Client: This site on holo-[acyl-carrier-protein] synthase from Natranaerobius thermophilus mixes greasy side chains with serines and open strand edges. A binder must cover the grease while replacing the hydrogen bonds that polar groups make with water.

The target is: MIIGLGVDIIEIARIKKVYNKFPWKFVNKLFSDREQKKLMTLHNPNEYISGRFAAKEAVAKAFGTGIGQVRWKDIEILTADEGYPVVNLHGEALNKAEELGVTKVYLSISHSKTSAVANAILWSD

The starting minibinder, 64 residues long, is: NDFSAVESENLDGMSIEEKIAATVKAVIENMPPEAIEEVREKIKEKLEEIIKEFGEEEVLADIL

Folding the sequences together gives this model.
Amino acid sequence: MIIGLGVDIIEIARIKKVYNKFPWKFVNKLFSDREQKKLMTLHNPNEYISGRFAAKEAVAKAFGTGIGQVRWKDIEILTADEGYPVVNLHGEALNKAEELGVTKVYLSISHSKTSAVANAILWSD
Amino acid sequence: NDFSAVESENLDGMSIEEKIAATVKAVIENMPPEAIEEVREKIKEKLEEIIKEFGEEEVLADIL
């Protein structure tokens, strides 16, 4: 059964502007060390940052909280060896998932040249 | 607590509504078929809210 649903859209130009102004503060606020290691391997970090930003927002919205008690790093989105993203929940995000009986997170991340879009669905078997 | 996700590319030339629809279609493809109508209903309820939020910039201010 569906426990929650969240959608977020972000303009890549807005991400680029913040990243160019405060790259260290922005990255350290949003991303775990493992996410930052992946970021450093990329030729075009703005698409990755924008996609992960939208995805974390979508998951937080699906919990019904948004980002706040559920922190940016509580929603860790890693890259599997096969190349696809994998969601790891920590801290308050994990607590909420357990309280709500969430057994699966369905997440899609898509890009255009100008925007990133994410859709998250929390599911209980 | 590893949860799978799908990443797709190339929404170029799409409207906001079309981008949302493509992203929903991608997530549904990994879900049980019996869930599809409930997802569509919930998306329909949220669609106007999602479109209104697209123009808002307050989210980035919270990072700084």

Consultant: All structures here are computed, and every binding outcome is inferred from them rather than measured. The starting binder lays a short strand along a target strand, sets two helices against the sheet, and rests its tail on the target's helices.

Client: What about E7I with I43Y? Binder strand residue E7 touches target P85, I109 and H111, while I43, in the second helix, meets target L5.

Consultant: Predicted binding is about the same, so the start remains the running best. The variant cannot be placed reliably on the target, leaving its contacts unknown.

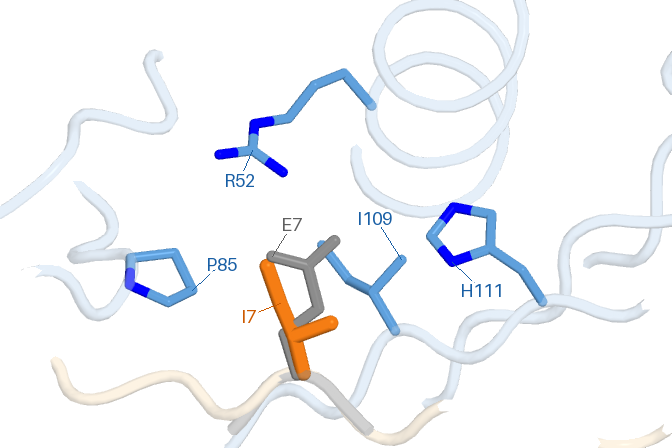
E7I beside target R52, P85, I109 and H111, with the old side chain gray, the new orange and target residues blue. Dashes in these pictures mark polar contacts in a single prediction; the description keeps to bonds found in a majority of the models.

Client: And E38L? That second-helix glutamate lies against target I2.

Consultant: It is predicted to diminish binding. Leucine might seem a natural partner for isoleucine, but no dependable arrangement emerges to explain the result.

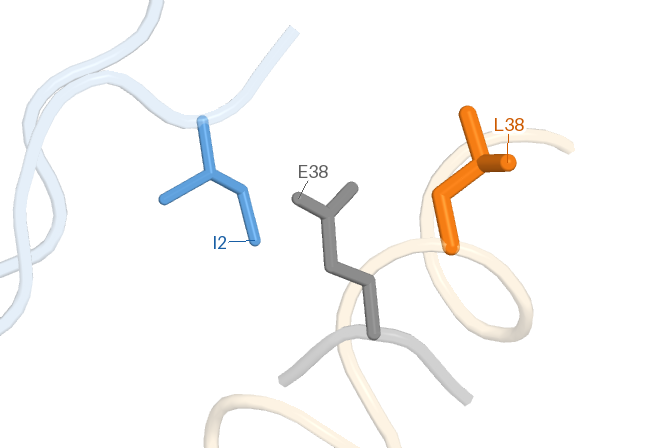
E38L beside target I2.

Client: Take V39W with E56Y, in the same helix. V39 touches target I2 and I121, and the backbone of E56 hydrogen-bonds to target R14.

Consultant: That is a predicted loss, with the binder's placement uncertain. Tryptophan may be too bulky for valine's space, though either substitution could be responsible.

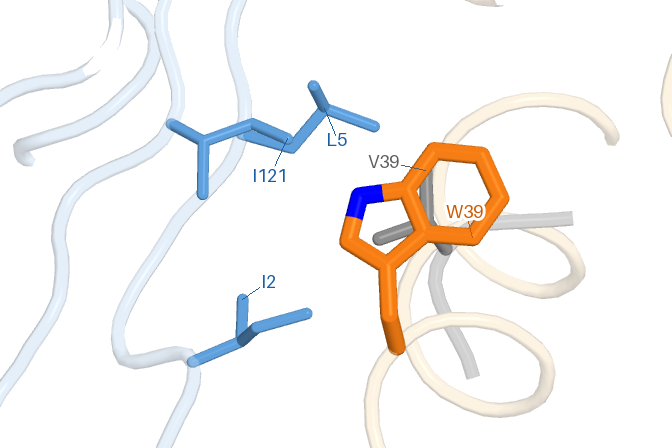
V39W with target I2, L5 and I121.

Client: How about I20L with L60M? I20, in the first helix, meets target I9, and L60, in the tail, sits against target R14, V18 and F53.

Consultant: The pair is predicted to diminish binding, and yields no trustworthy complex. Both positions stay hydrophobic, so shape may matter at one or both.

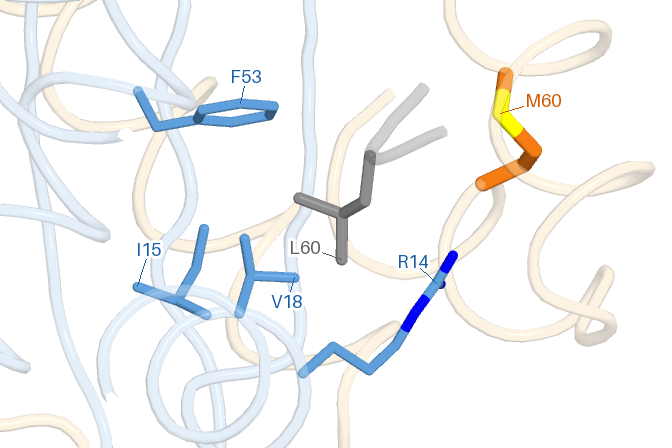
L60M near target R14, I15, V18 and F53, with the variant overlaid on the earlier design's pose.

Client: What does D2E do? This loop aspartate only grazes target V87 and N88.

Consultant: Predicted binding holds level. The side chain lengthens and keeps its charge, but where the variant sits is unclear, and it is not kept.

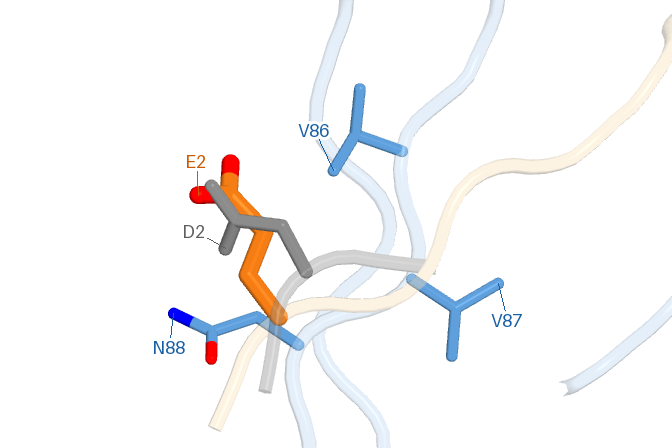
D2E near target V86, V87 and N88.

Client: Consider S8T with T23L. Strand residue S8 pairs with the backbone of target I109 and hydrogen-bonds to target S110. First-helix T23 bonds through its backbone to target S108 and touches target V117, A118 and N119.

Consultant: The result is a predicted loss, without a reliable structure. Leucine might cover polar target groups without satisfying them, but its effect cannot be separated from that of S8T.

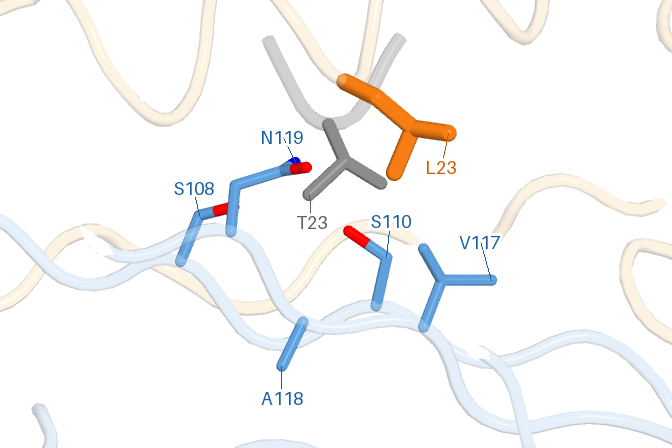
T23L among target S108, S110, V117, A118 and N119.

Client: And A5S with P32K, both in loops? A5 rests on target P85 and L107, and P32 on target W123.

Consultant: Together they are predicted to diminish binding. The new contacts are uncertain, but both put polar groups where nonpolar ones met greasy partners, a plausible cost.

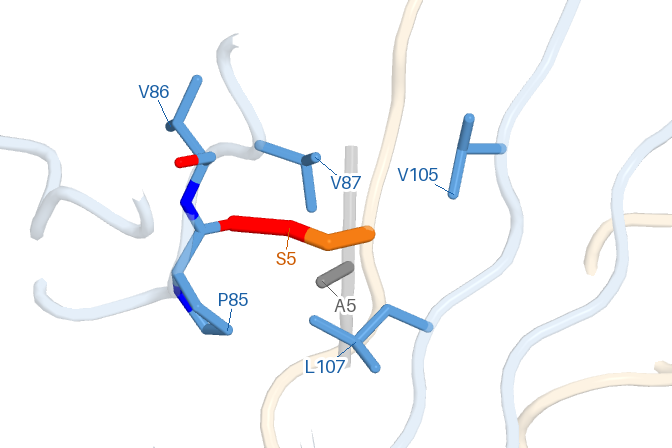
A5S near target P85, V86, V87, V105 and L107.

Client: What of E9L? This strand glutamate just brushes target H111.

Consultant: A predicted loss follows. With no credible placement for the variant, the cause stays open.

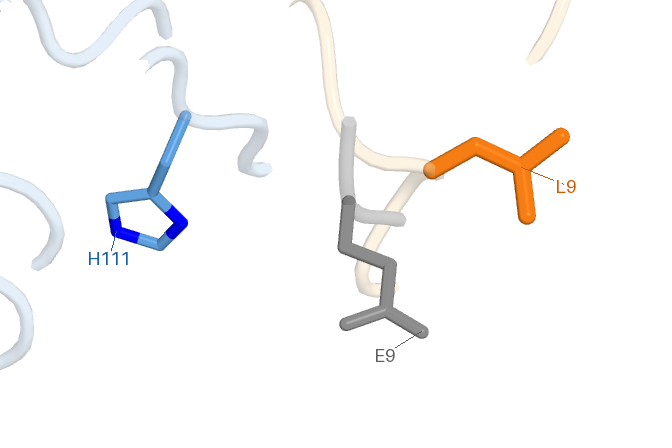
E9L beside target H111.

Client: How does D12P with I50L fare? Loop residue D12 touches target S112 and K113, hydrogen-bonding to the latter's backbone. Second-helix I50 meets target V7.

Consultant: They are predicted to diminish binding, so the start is still the running best. The geometry is unresolved, though proline may forfeit aspartate's hydrogen bond, and I50L could also contribute.

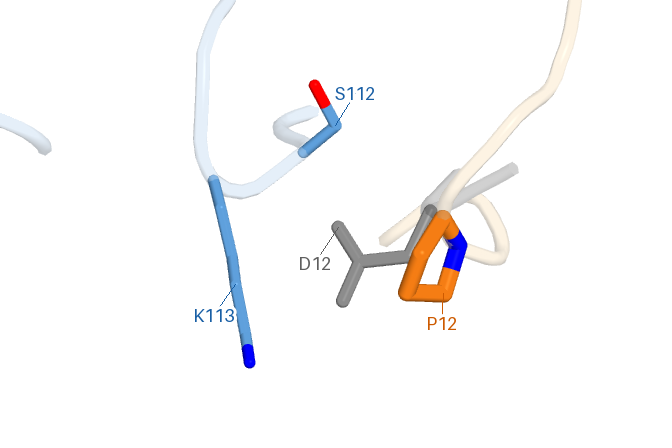
D12P beside target S112 and K113.

Client: What about V59S? That tail valine lies against target F53 and E57.

Consultant: It is predicted to boost binding, and this variant becomes the running best. The serine only skims target R14. Binder T23 gains a hydrogen bond to target S110, and binder L60 trades target F53 for I10, while binder I20 and I63 lose target I9 and K29, respectively. A small polar residue may let the binder settle differently.

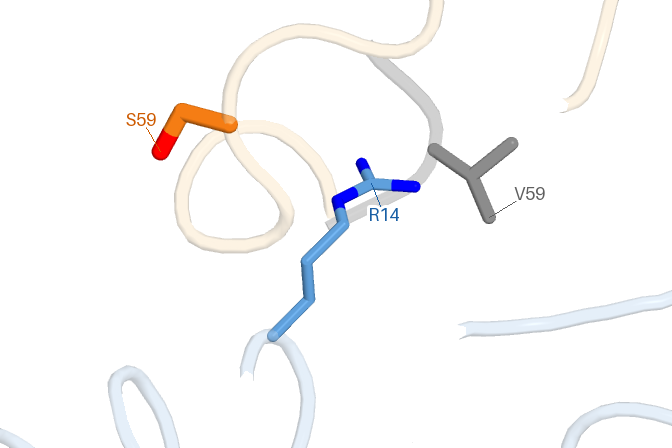
V59S near target R14, with the old binder overlaid on the new pose.

Client: And T23N with F54Y? T23 now hydrogen-bonds to target S108 and S110, while second-helix F54 covers target I9, I10 and E11.

Consultant: This is a predicted gain, and both are carried forward. N23 bonds to both target serines and to the backbone of target S108, V117 and N119. Y54 keeps the same neighbors, and binder E7 gains a hydrogen bond to target H111. Asparagine's amide both donates and accepts hydrogen bonds, which probably suits this polar patch, although neither substitution is tested alone.

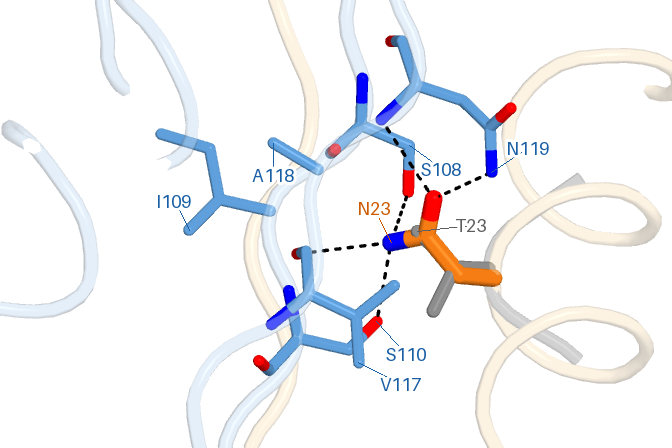
T23N among target S108, I109, S110, V117, A118 and N119.

Client: What happens with D12V? D12 still touches target S112 and bonds to the backbone of target K113.

Consultant: Valine is predicted to diminish binding. It keeps only a faint contact with target S112, and its side chain cannot hydrogen-bond. Losing that polar anchor would also fit the earlier proline variant.

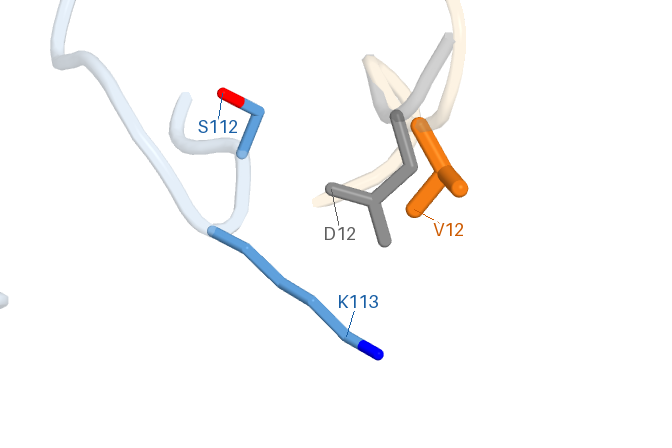
D12V beside target S112 and K113.

Client: Take I16M with I63Y. First-helix I16 hardly reaches target I9, and tail residue I63 nestles against target F26 and W72.

Consultant: The predicted loss is large. M16 now rests on target I9, while Y63 leaves target F26, touches target F53 and W72, and hydrogen-bonds to target E57. The aromatic patch may suit a compact aliphatic residue better, but M16 could share the blame. Added contacts alone do not ensure a predicted gain.

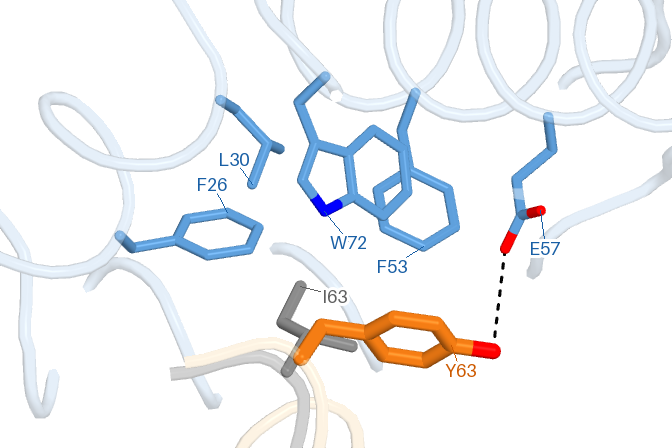
I63Y among target F26, L30, F53, E57 and W72.

Client: How about E9D with A61S? E9 now touches target H111 and lies near the like charge of target E47. Tail residue A61 grazes target V18 and F22.

Consultant: They are predicted to boost binding, and both join the running best. D9 no longer rests on target H111 but remains near target E47, and S61 stays as peripheral as alanine was. Binder D2 and N10 gain backbone hydrogen bonds to target V87 and H111, respectively. Better backbone pairing may be the reason, though neither substitution can claim it alone.

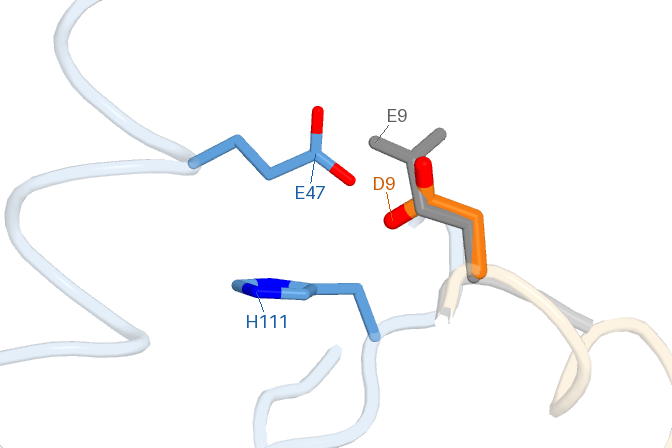
E9D near target E47 and H111.

Client: And F3Y with V24L? Loop residue F3 pairs with the backbone of target V87 and touches target T103, K104 and V105. First-helix V24 scarcely meets target N119.

Consultant: That brings a predicted loss. Y3 keeps its backbone bond and L24 leans on target N119, but binder D2 loses its backbone bond to target V87, and binder E7 its hydrogen bond to target H111. Extra bulk at either position may disturb the pairing.

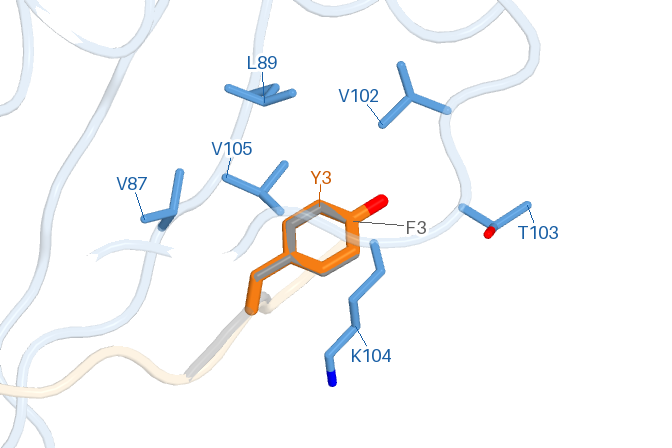
F3Y near target V87, L89, T103, K104 and V105.

Client: What of S8P with Y54F? S8 pairs with the backbone of target I109 and H111 and bonds to target S110. Y54 covers target I9, I10 and E11.

Consultant: They are predicted to diminish binding sharply. F54 keeps those neighbors, but P8 makes no lasting contact, and binder N1 lets go of target N88 and L89. Proline lacks the backbone NH used in strand pairing, making it the likelier cause, although Y54F is not excluded.

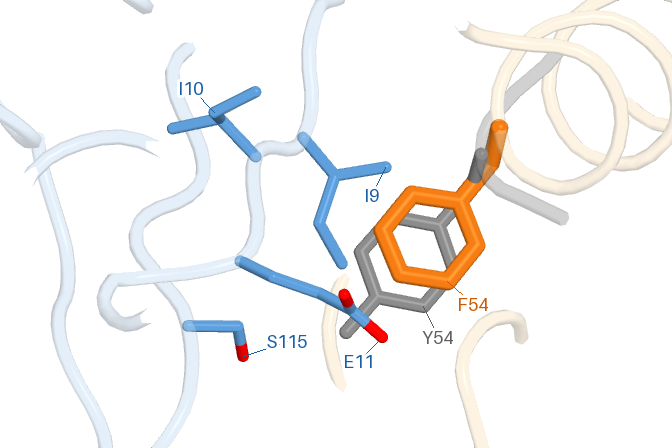
Y54F near target I9, I10, E11 and S115.

Client: Suppose F3Y comes with S8F. Again, F3 starts out paired with target V87, and S8 with target I109 and H111.

Consultant: Predicted binding is essentially unchanged, and the running best stands. F8 keeps the backbone pairing and lies against target S110, suggesting that the backbone matters more here than the hydroxyl. Y3 touches target V86, V87 and V105 but loses its backbone bond. Binder D2 and S4 now pair with target V105, perhaps compensating.

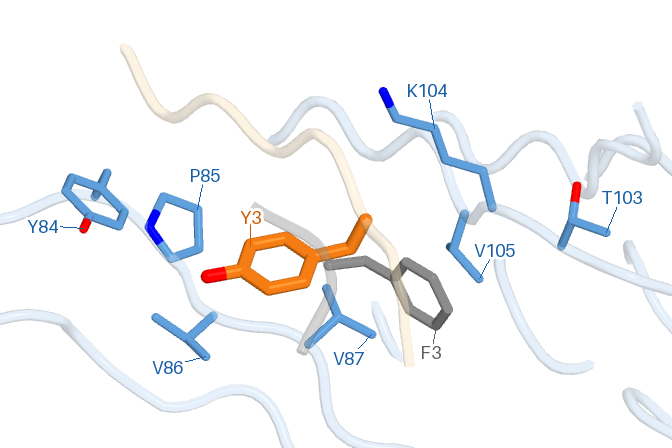
F3Y near target Y84, P85, V86, V87, T103, K104 and V105.

Client: And L11E with E38D? Loop residue L11 touches target S110, H111, S112 and V117, and pairs with that histidine's backbone. E38 meets target I2.

Consultant: There is little predicted change, and neither is kept. D38 still meets target I2, while E11 merely brushes target S112. New contacts from binder F3, I16 and V39 may offset that, but the contacts do not clearly explain the tolerance.

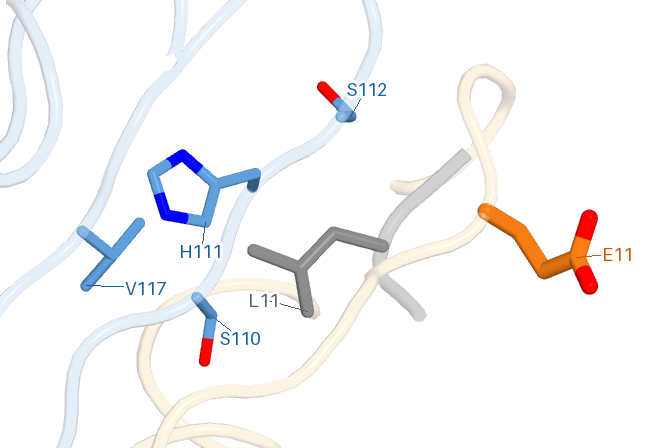
L11E near target S110, H111, S112 and V117.

Client: Which design is best overall?

Consultant: The one carrying E9D, T23N, F54Y, V59S and A61S, a large predicted gain over the start, with a confidently modelled interface.

Its sequence is: NDFSAVESDNLDGMSIEEKIAANVKAVIENMPPEAIEEVREKIKEKLEEIIKEYGEEESLSDIL

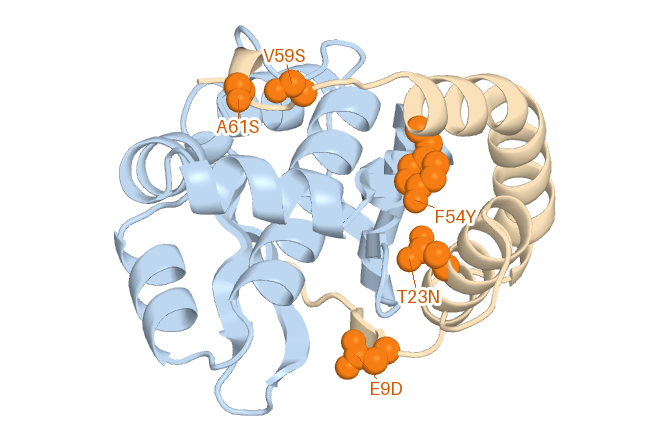
The whole final complex, with the target pale blue, the binder pale orange and side chains that differ from the start as orange spheres.

Client: So what does this target want from a binder?

Consultant: The predictions favor backbone pairing, from binder D2, F3 and A5 to target V87 and P85, and from binder V6 and S8 to target L107, I109 and H111. They favor hydrogen-bonding side chains at polar spots: asparagine at binder position 23 for target S108 and S110, and aspartate at 12 for the backbone of target K113.

Around these, the modelled interface is largely hydrophobic. Binder V27, M31 and P32 cover target Y106, I121 and W123, an aromatic ring at binder position 54 covers target I9 and I10, and binder L60, I63 and L64 meet the target's helices. Serine is favored over valine at binder position 59, while D9 and S61, like N23 and Y54, are supported only as a pair.

The predictions argue against leucine at binder positions 9 and 38 and valine at 12. With less certainty, since these came paired with other substitutions, they also disfavor proline at 8 or 12, leucine at 23, and bulky aromatics at 39 or 63.